Designing a minibinder against an Emcibacter PAS domain-containing protein

The target was a PAS domain-containing protein from Emcibacter, possibly just one domain of it. Its binding site was a patch of helices, strands and loops, and the binder was a helical miniprotein of 88 residues.

Target sequence: MSNRIFNSDVKLDDIPVESLQTLFTYWNEIRGSRAMPARVDIEPARLASILPMLVLIDVESDPMRFKIRLMGSENVKVAGEDMTGRYIETLNSYDRLYENLTWLVDNRLPYLACGTVDWRAKNYMSYHTLGLPLSDNDRDVNMILFGFYYFFNNAAGNGGPQQI

Starting binder: MSLKKIILFERFVQYLFKYPELFKKGESIESFIKRMFVKFLVEEKGFTKEEAEKFLKENEDSIIKFALRYLLNWLDEDQLMKFLNKNK

Modelled complex:
Amino acid sequence: MSNRIFNSDVKLDDIPVESLQTLFTYWNEIRGSRAMPARVDIEPARLASILPMLVLIDVESDPMRFKIRLMGSENVKVAGEDMTGRYIETLNSYDRLYENLTWLVDNRLPYLACGTVDWRAKNYMSYHTLGLPLSDNDRDVNMILFGFYYFFNNAAGNGGPQQI
Amino acid sequence: MSLKKIILFERFVQYLFKYPELFKKGESIESFIKRMFVKFLVEEKGFTKEEAEKFLKENEDSIIKFALRYLLNWLDEDQLMKFLNKNK
């Protein structure tokens, strides 16, 4: 049985991985006093080193839908396919992800989560993910920037970074 | 597109973001992508210039489409031009 954690009150010290701490710090820097930064506030050079771990999600309204806009190569490797252009509801077992994304949109707040995926036979992969809302008008979430960090666990718990 | 090609093209996009100052005044984005892809293959992937130019010719549409997707999915046109001109 995998432990899944959803943290809706993200503090820098709760983030166990330096790359995701850097992403969270940057998101706070560019938003300034606003609730959320806009996509145009992002300087891509500041994120270039972690680009393989990033996912961008478009948020559509009326009805609310989530579409993968861009999927970094480490996420493609783990998923086994490039899912760019797919809606979240077309994914297997999407209901937990849909709940998390809906919460983020409704609250206009980041979240931190962890979970597992099957990788090969007895080995499975764990992840930490940081979801960060973006808004062009500081009110309506229109895009979500995700950072992922993958690490292996095995039956002996011989993995990478600790769980949140 | 194969995972190997996706990884290669993504590394090229990362290379592009390191060297915006190499964008030439009056150059098209497409010309910049093509020129920098040859440079990337030579400097980072061990190609000769002739090999890199051949690889570009064989993959031209896919690398331009891939690089533009990354650039225009992250940036609007104004932000992209600011990025390319930031260090001039």

The binder's first helix lay across target P44, A48, L51, P52, S73, V76 and K77. From its third helix, W74 reached a hydrophobic cluster that included target I42, L47, L54, L56, L70 and L145. All structures and outcomes here were computed, and none was confirmed by experiment. Each variant was compared with the baseline, meaning the best design up to that point.

1. L3F was predicted to bind more loosely than the baseline. The binder's leucine, early in the first helix, packed against target V76 and K77, and so did phenylalanine. The contacts left the loss unexplained, though a flat, bulky ring may have fitted less well than an aliphatic side chain.

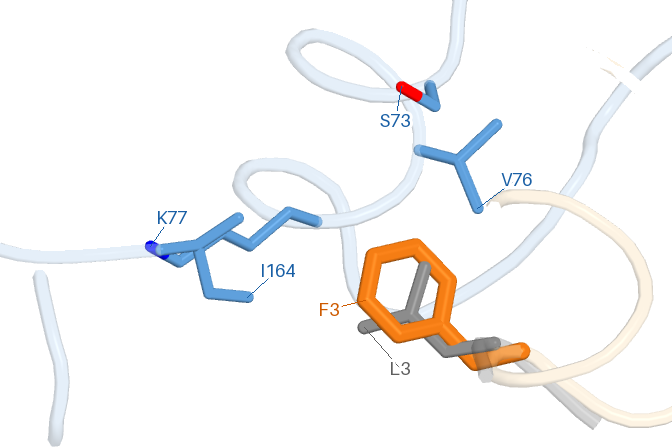
L3F beside target S73, V76 and K77, with the old side chain gray, the new one orange and target residues blue. Here and below, any dashes link polar atoms that lie close in one sampled model; only those that persist from model to model count as bonds in the text.

2. The variant combining E10Y, Q14K, F17Y and Y70S was predicted to bind far worse. In the baseline, binder E10 hydrogen-bonded to target S73, Q14 bonded to the backbone of target A48, F17 covered target P44, A45 and A48, and Y70 lay against target L51 and L70. The variant could not be docked reliably, so no single substitution could be blamed.

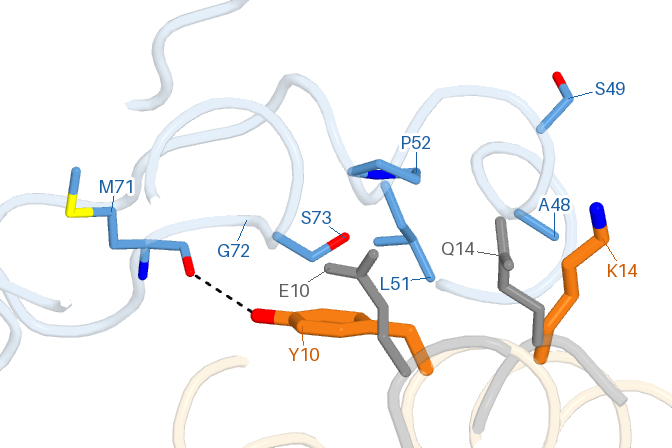
E10Y and Q14K near target A48, L51, P52 and S73.

3. With Q14N, predicted affinity slipped. The shorter amide kept the hydrogen bond to the target's A48 backbone but leaned on A48 instead of L51, while binder F17 lost its own contact with A48. Keeping that bond was evidently not enough, and the altered packing may have been the cost.

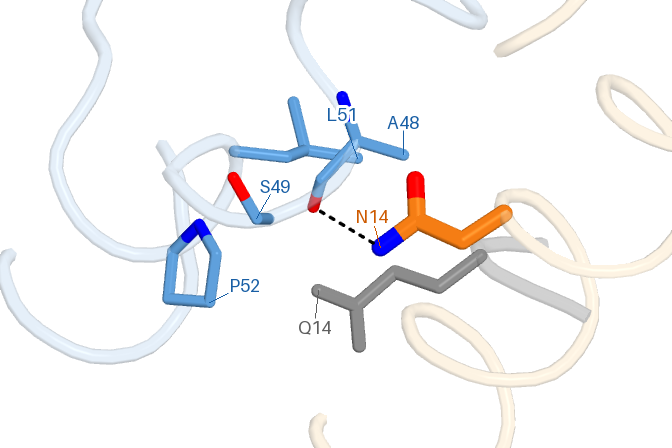
Q14N near target A48, L51 and P52.

4. Modelled binding after N73A was better, and this became the baseline. The asparagine, in the binder's third helix, had made several hydrogen bonds to target R39 and R69. Alanine kept only a backbone bond to R69 but packed against target L70. Nearby, binder R69, Y70 and L72 gained hydrogen bonds to target T84, M71 and R69, respectively. A small side chain plausibly let the whole helix seat better.

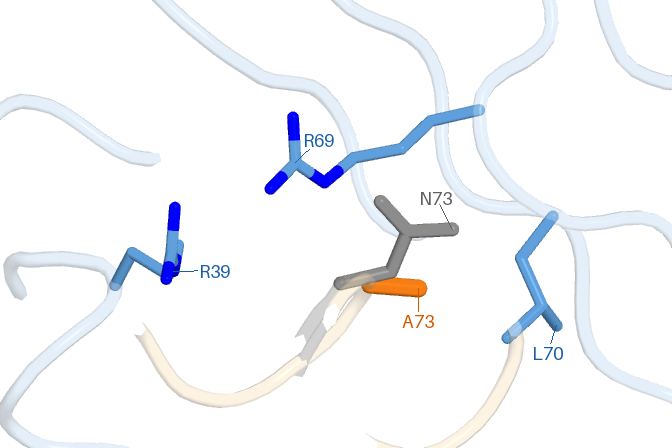
N73A among target R39, R69 and L70.

5. L3Q was predicted to be very detrimental to binding. Where leucine had packed on target V76 and K77, glutamine only grazed them and G80, and binder F17 lost contact with target A48. A polar amide was probably a poor cover for valine and the hydrocarbon stem of lysine.

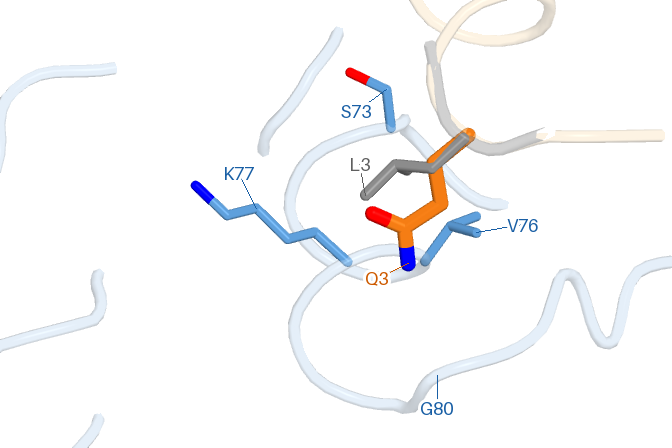
L3Q near target V76, K77 and G80.

6. E10Q was a large setback for computed binding. The binder's glutamate had hydrogen-bonded to both the backbone and side chain of target S73 and packed on L51 and P52. Glutamine bonded to the backbones of target M71 and S73 but lost the serine hydroxyl and the L51 and P52 packing. A new salt bridge from binder R11 to target E74 did not compensate. Since the two side chains are similar in size, the carboxylate's two acceptor oxygens likely mattered.

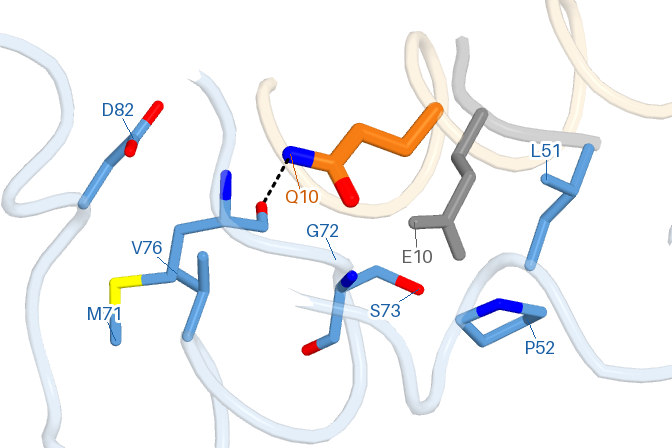
E10Q near target P52, M71 and S73.

7. Together, L3V, E10G, F17Y and D76N gave a much looser predicted complex. Binder V3 and G10 only brushed target K77 and S73, respectively. Y17 added target L51 to its contacts with P44 and A48, and loop residue N76 made no stable contact. Losing the glutamate's hydrogen bonds was a likely cause, although this variant did not isolate it.

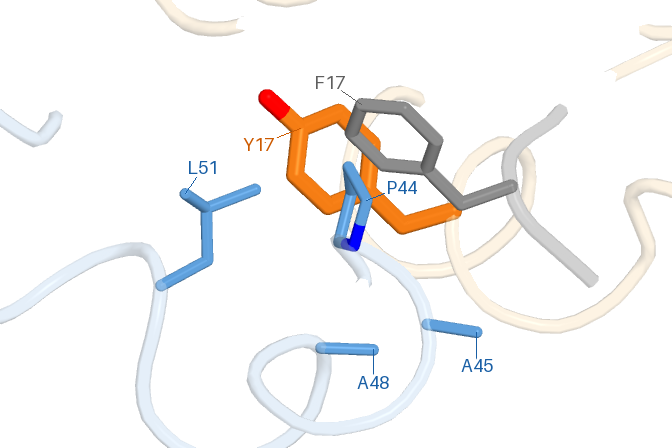
F17Y near target P44, A45, A48 and L51.

8. The variant with R69K, Y70F, L72F and L75P was expected to bind worse. Binder K69 kept the salt bridge to target D82 but not the hydrogen bond to T84, F70 lost the bond to the target's M71 backbone, and F72 kept its backbone bond. Proline in the loop gave up packing on target P44, and neighboring binder W74 lost target L47 and L54. Proline's rigid backbone may have displaced the tryptophan, but any of the four could have contributed.

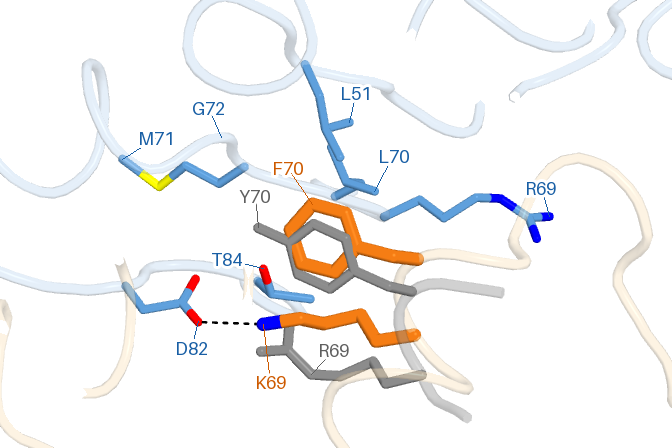
Y70F and R69K near target L51, L70, M71, D82 and T84.

9. When E10T, F17Y, A73Q and Q79F were made together, predicted affinity fell steeply. These replaced the binder side chains facing target S73, P44, L70 and V40, respectively. No trustworthy bound structure emerged, so the new contacts could not be read.

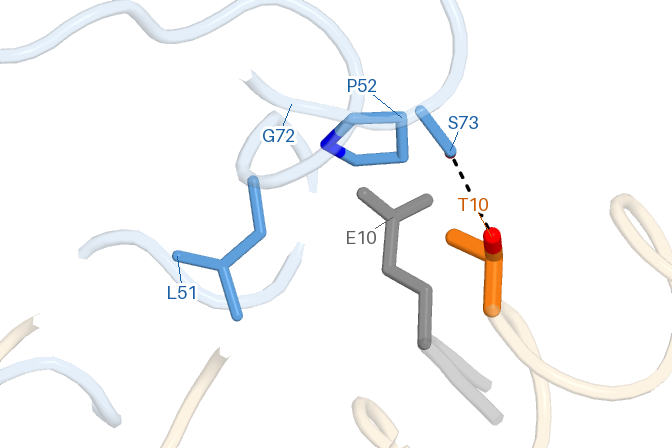
E10T near target L51, P52 and S73.

10. Predicted binding after F17L was better than the baseline's, and the substitution was carried forward. Phenylalanine had rested on target P44 and A48, whereas leucine rested on P44 and A45. Binder Q14 picked up target P52 and binder F83 reached target A45, although a few contacts were lost, including binder Y70's bond to target M71. The smaller side chain perhaps suited this shallow proline and alanine surface.

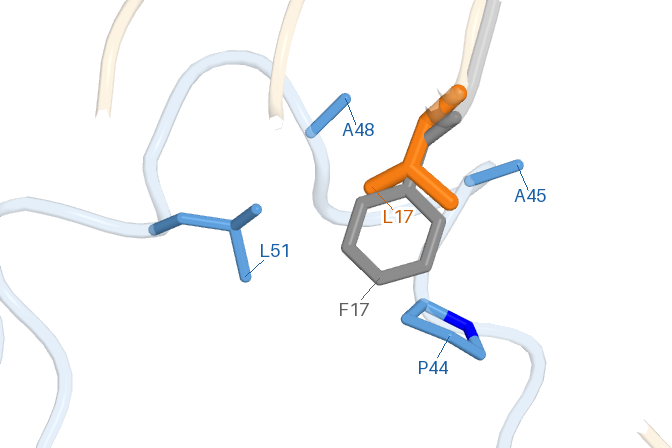
F17L against target P44, A45 and A48.

11. D76Y was predicted to be roughly neutral and was not kept. The aspartate in the binder's loop had hardly reached target R39, while tyrosine packed on both R39 and V40. Binder R69 lost its salt bridge to target D82, and the added packing brought no net gain.

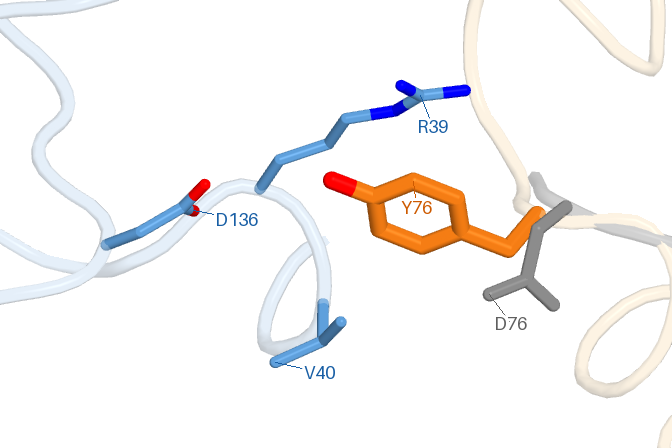
D76Y beside target R39 and V40.

12. E10L was a major setback in the prediction. Leucine packed on target S73 and V76 but could not replace glutamate's hydrogen bonds to S73. Other contacts along the binder's first helix shifted, with L3 trading target K77 for G80 and L17 losing target A45. This suggested that the glutamate helped hold the helix in place.

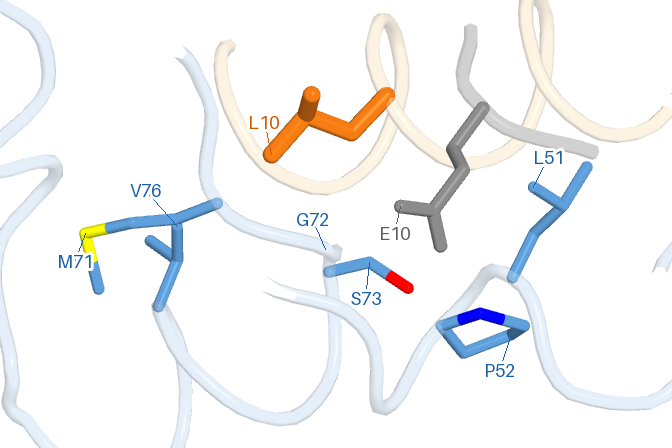
E10L near target P52, S73 and V76.

13. The combination of L3I, R69N, L72H and L75M was predicted to bind more tightly, and all four entered the baseline. Binder I3 packed on target V76 and G80, leaving K77 to binder I7. H72 kept the backbone bond to target R69, and M75 still packed on target P44. Binder N69 gave up the salt bridge to target D82, so that pair appeared dispensable here. The gain could not be assigned to any one substitution.

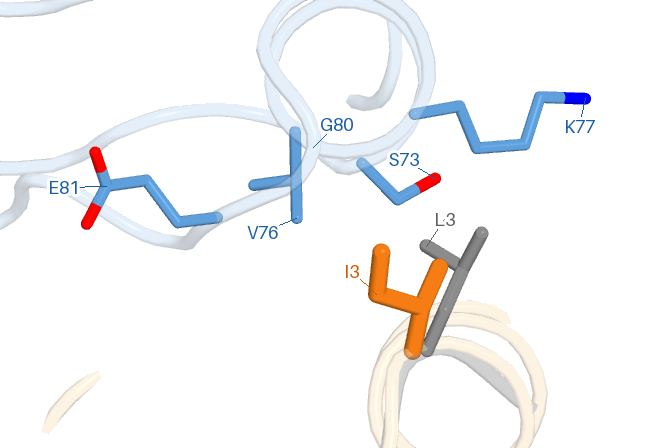
L3I near target V76, K77 and G80.

14. The Q14V variant was expected to bind about equally well and was not adopted. Valine packed on target A48, giving up glutamine's hydrogen bond to that backbone and its contact with P52. The bond therefore seemed optional, though the contacts did not explain why valine was tolerated when asparagine, on an earlier baseline, was not.

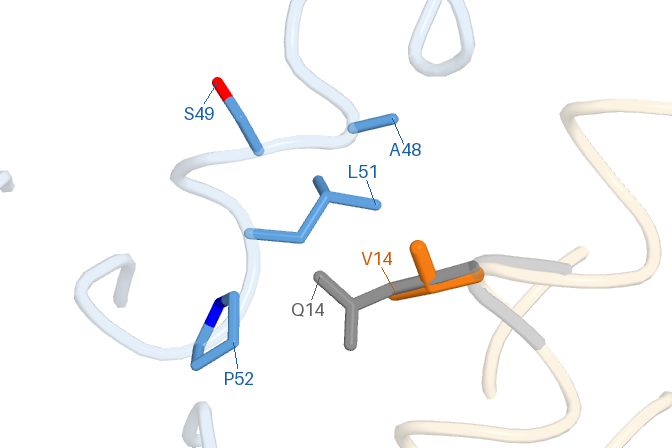
Q14V near target A48 and P52.

15. With I3V, predicted affinity was preserved, and the baseline stood. Valine packed on target V76 and K77, where isoleucine had covered V76 and G80. Either branched aliphatic side chain seemed adequate, which also suggested that L3V was not the main problem in variant 7.

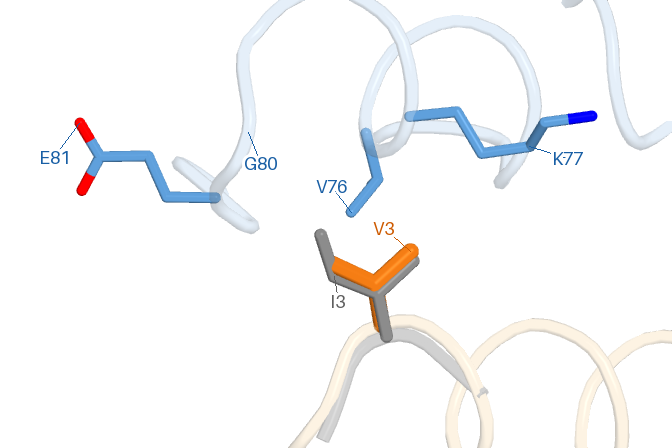
I3V near target V76, K77 and G80.

The best design was variant 13, carrying L3I, F17L, R69N, L72H, N73A and L75M. It had a confidently modelled interface and was predicted to bind far better than the start.

Final binder: MSIKKIILFERFVQYLLKYPELFKKGESIESFIKRMFVKFLVEEKGFTKEEAEKFLKENEDSIIKFALNYLHAWMDEDQLMKFLNKNK

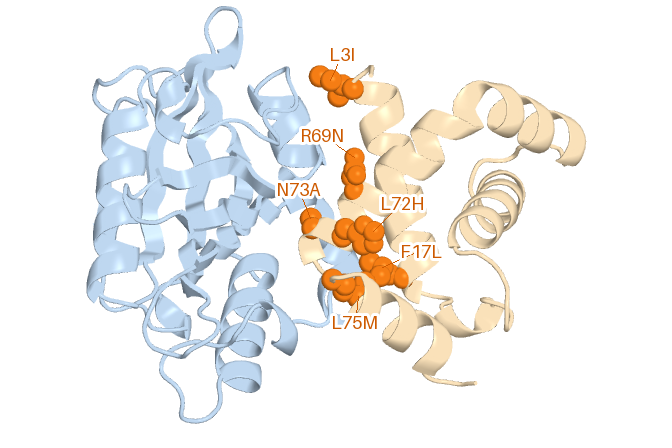
The final complex, with the target pale blue, the binder pale orange and side chains that differ from the start as orange spheres.

The predictions favored glutamate at binder position 10, hydrogen-bonded to target S73, and every variant that replaced it fared far worse. Around it they favored modest nonpolar side chains: isoleucine, valine or leucine at position 3 against target V76, leucine at 17 over target P44 and A45, and alanine at 73 against target L70. Binder position 14 accepted glutamine or valine. Binder W74 filled the target's hydrophobic cluster and Y70 covered target L51 and L70, although W74 was never varied and Y70 never alone. The substitutions to avoid, by these predictions, were phenylalanine or glutamine at binder position 3, asparagine at 14 or 73, and possibly proline at 75, next to the tryptophan.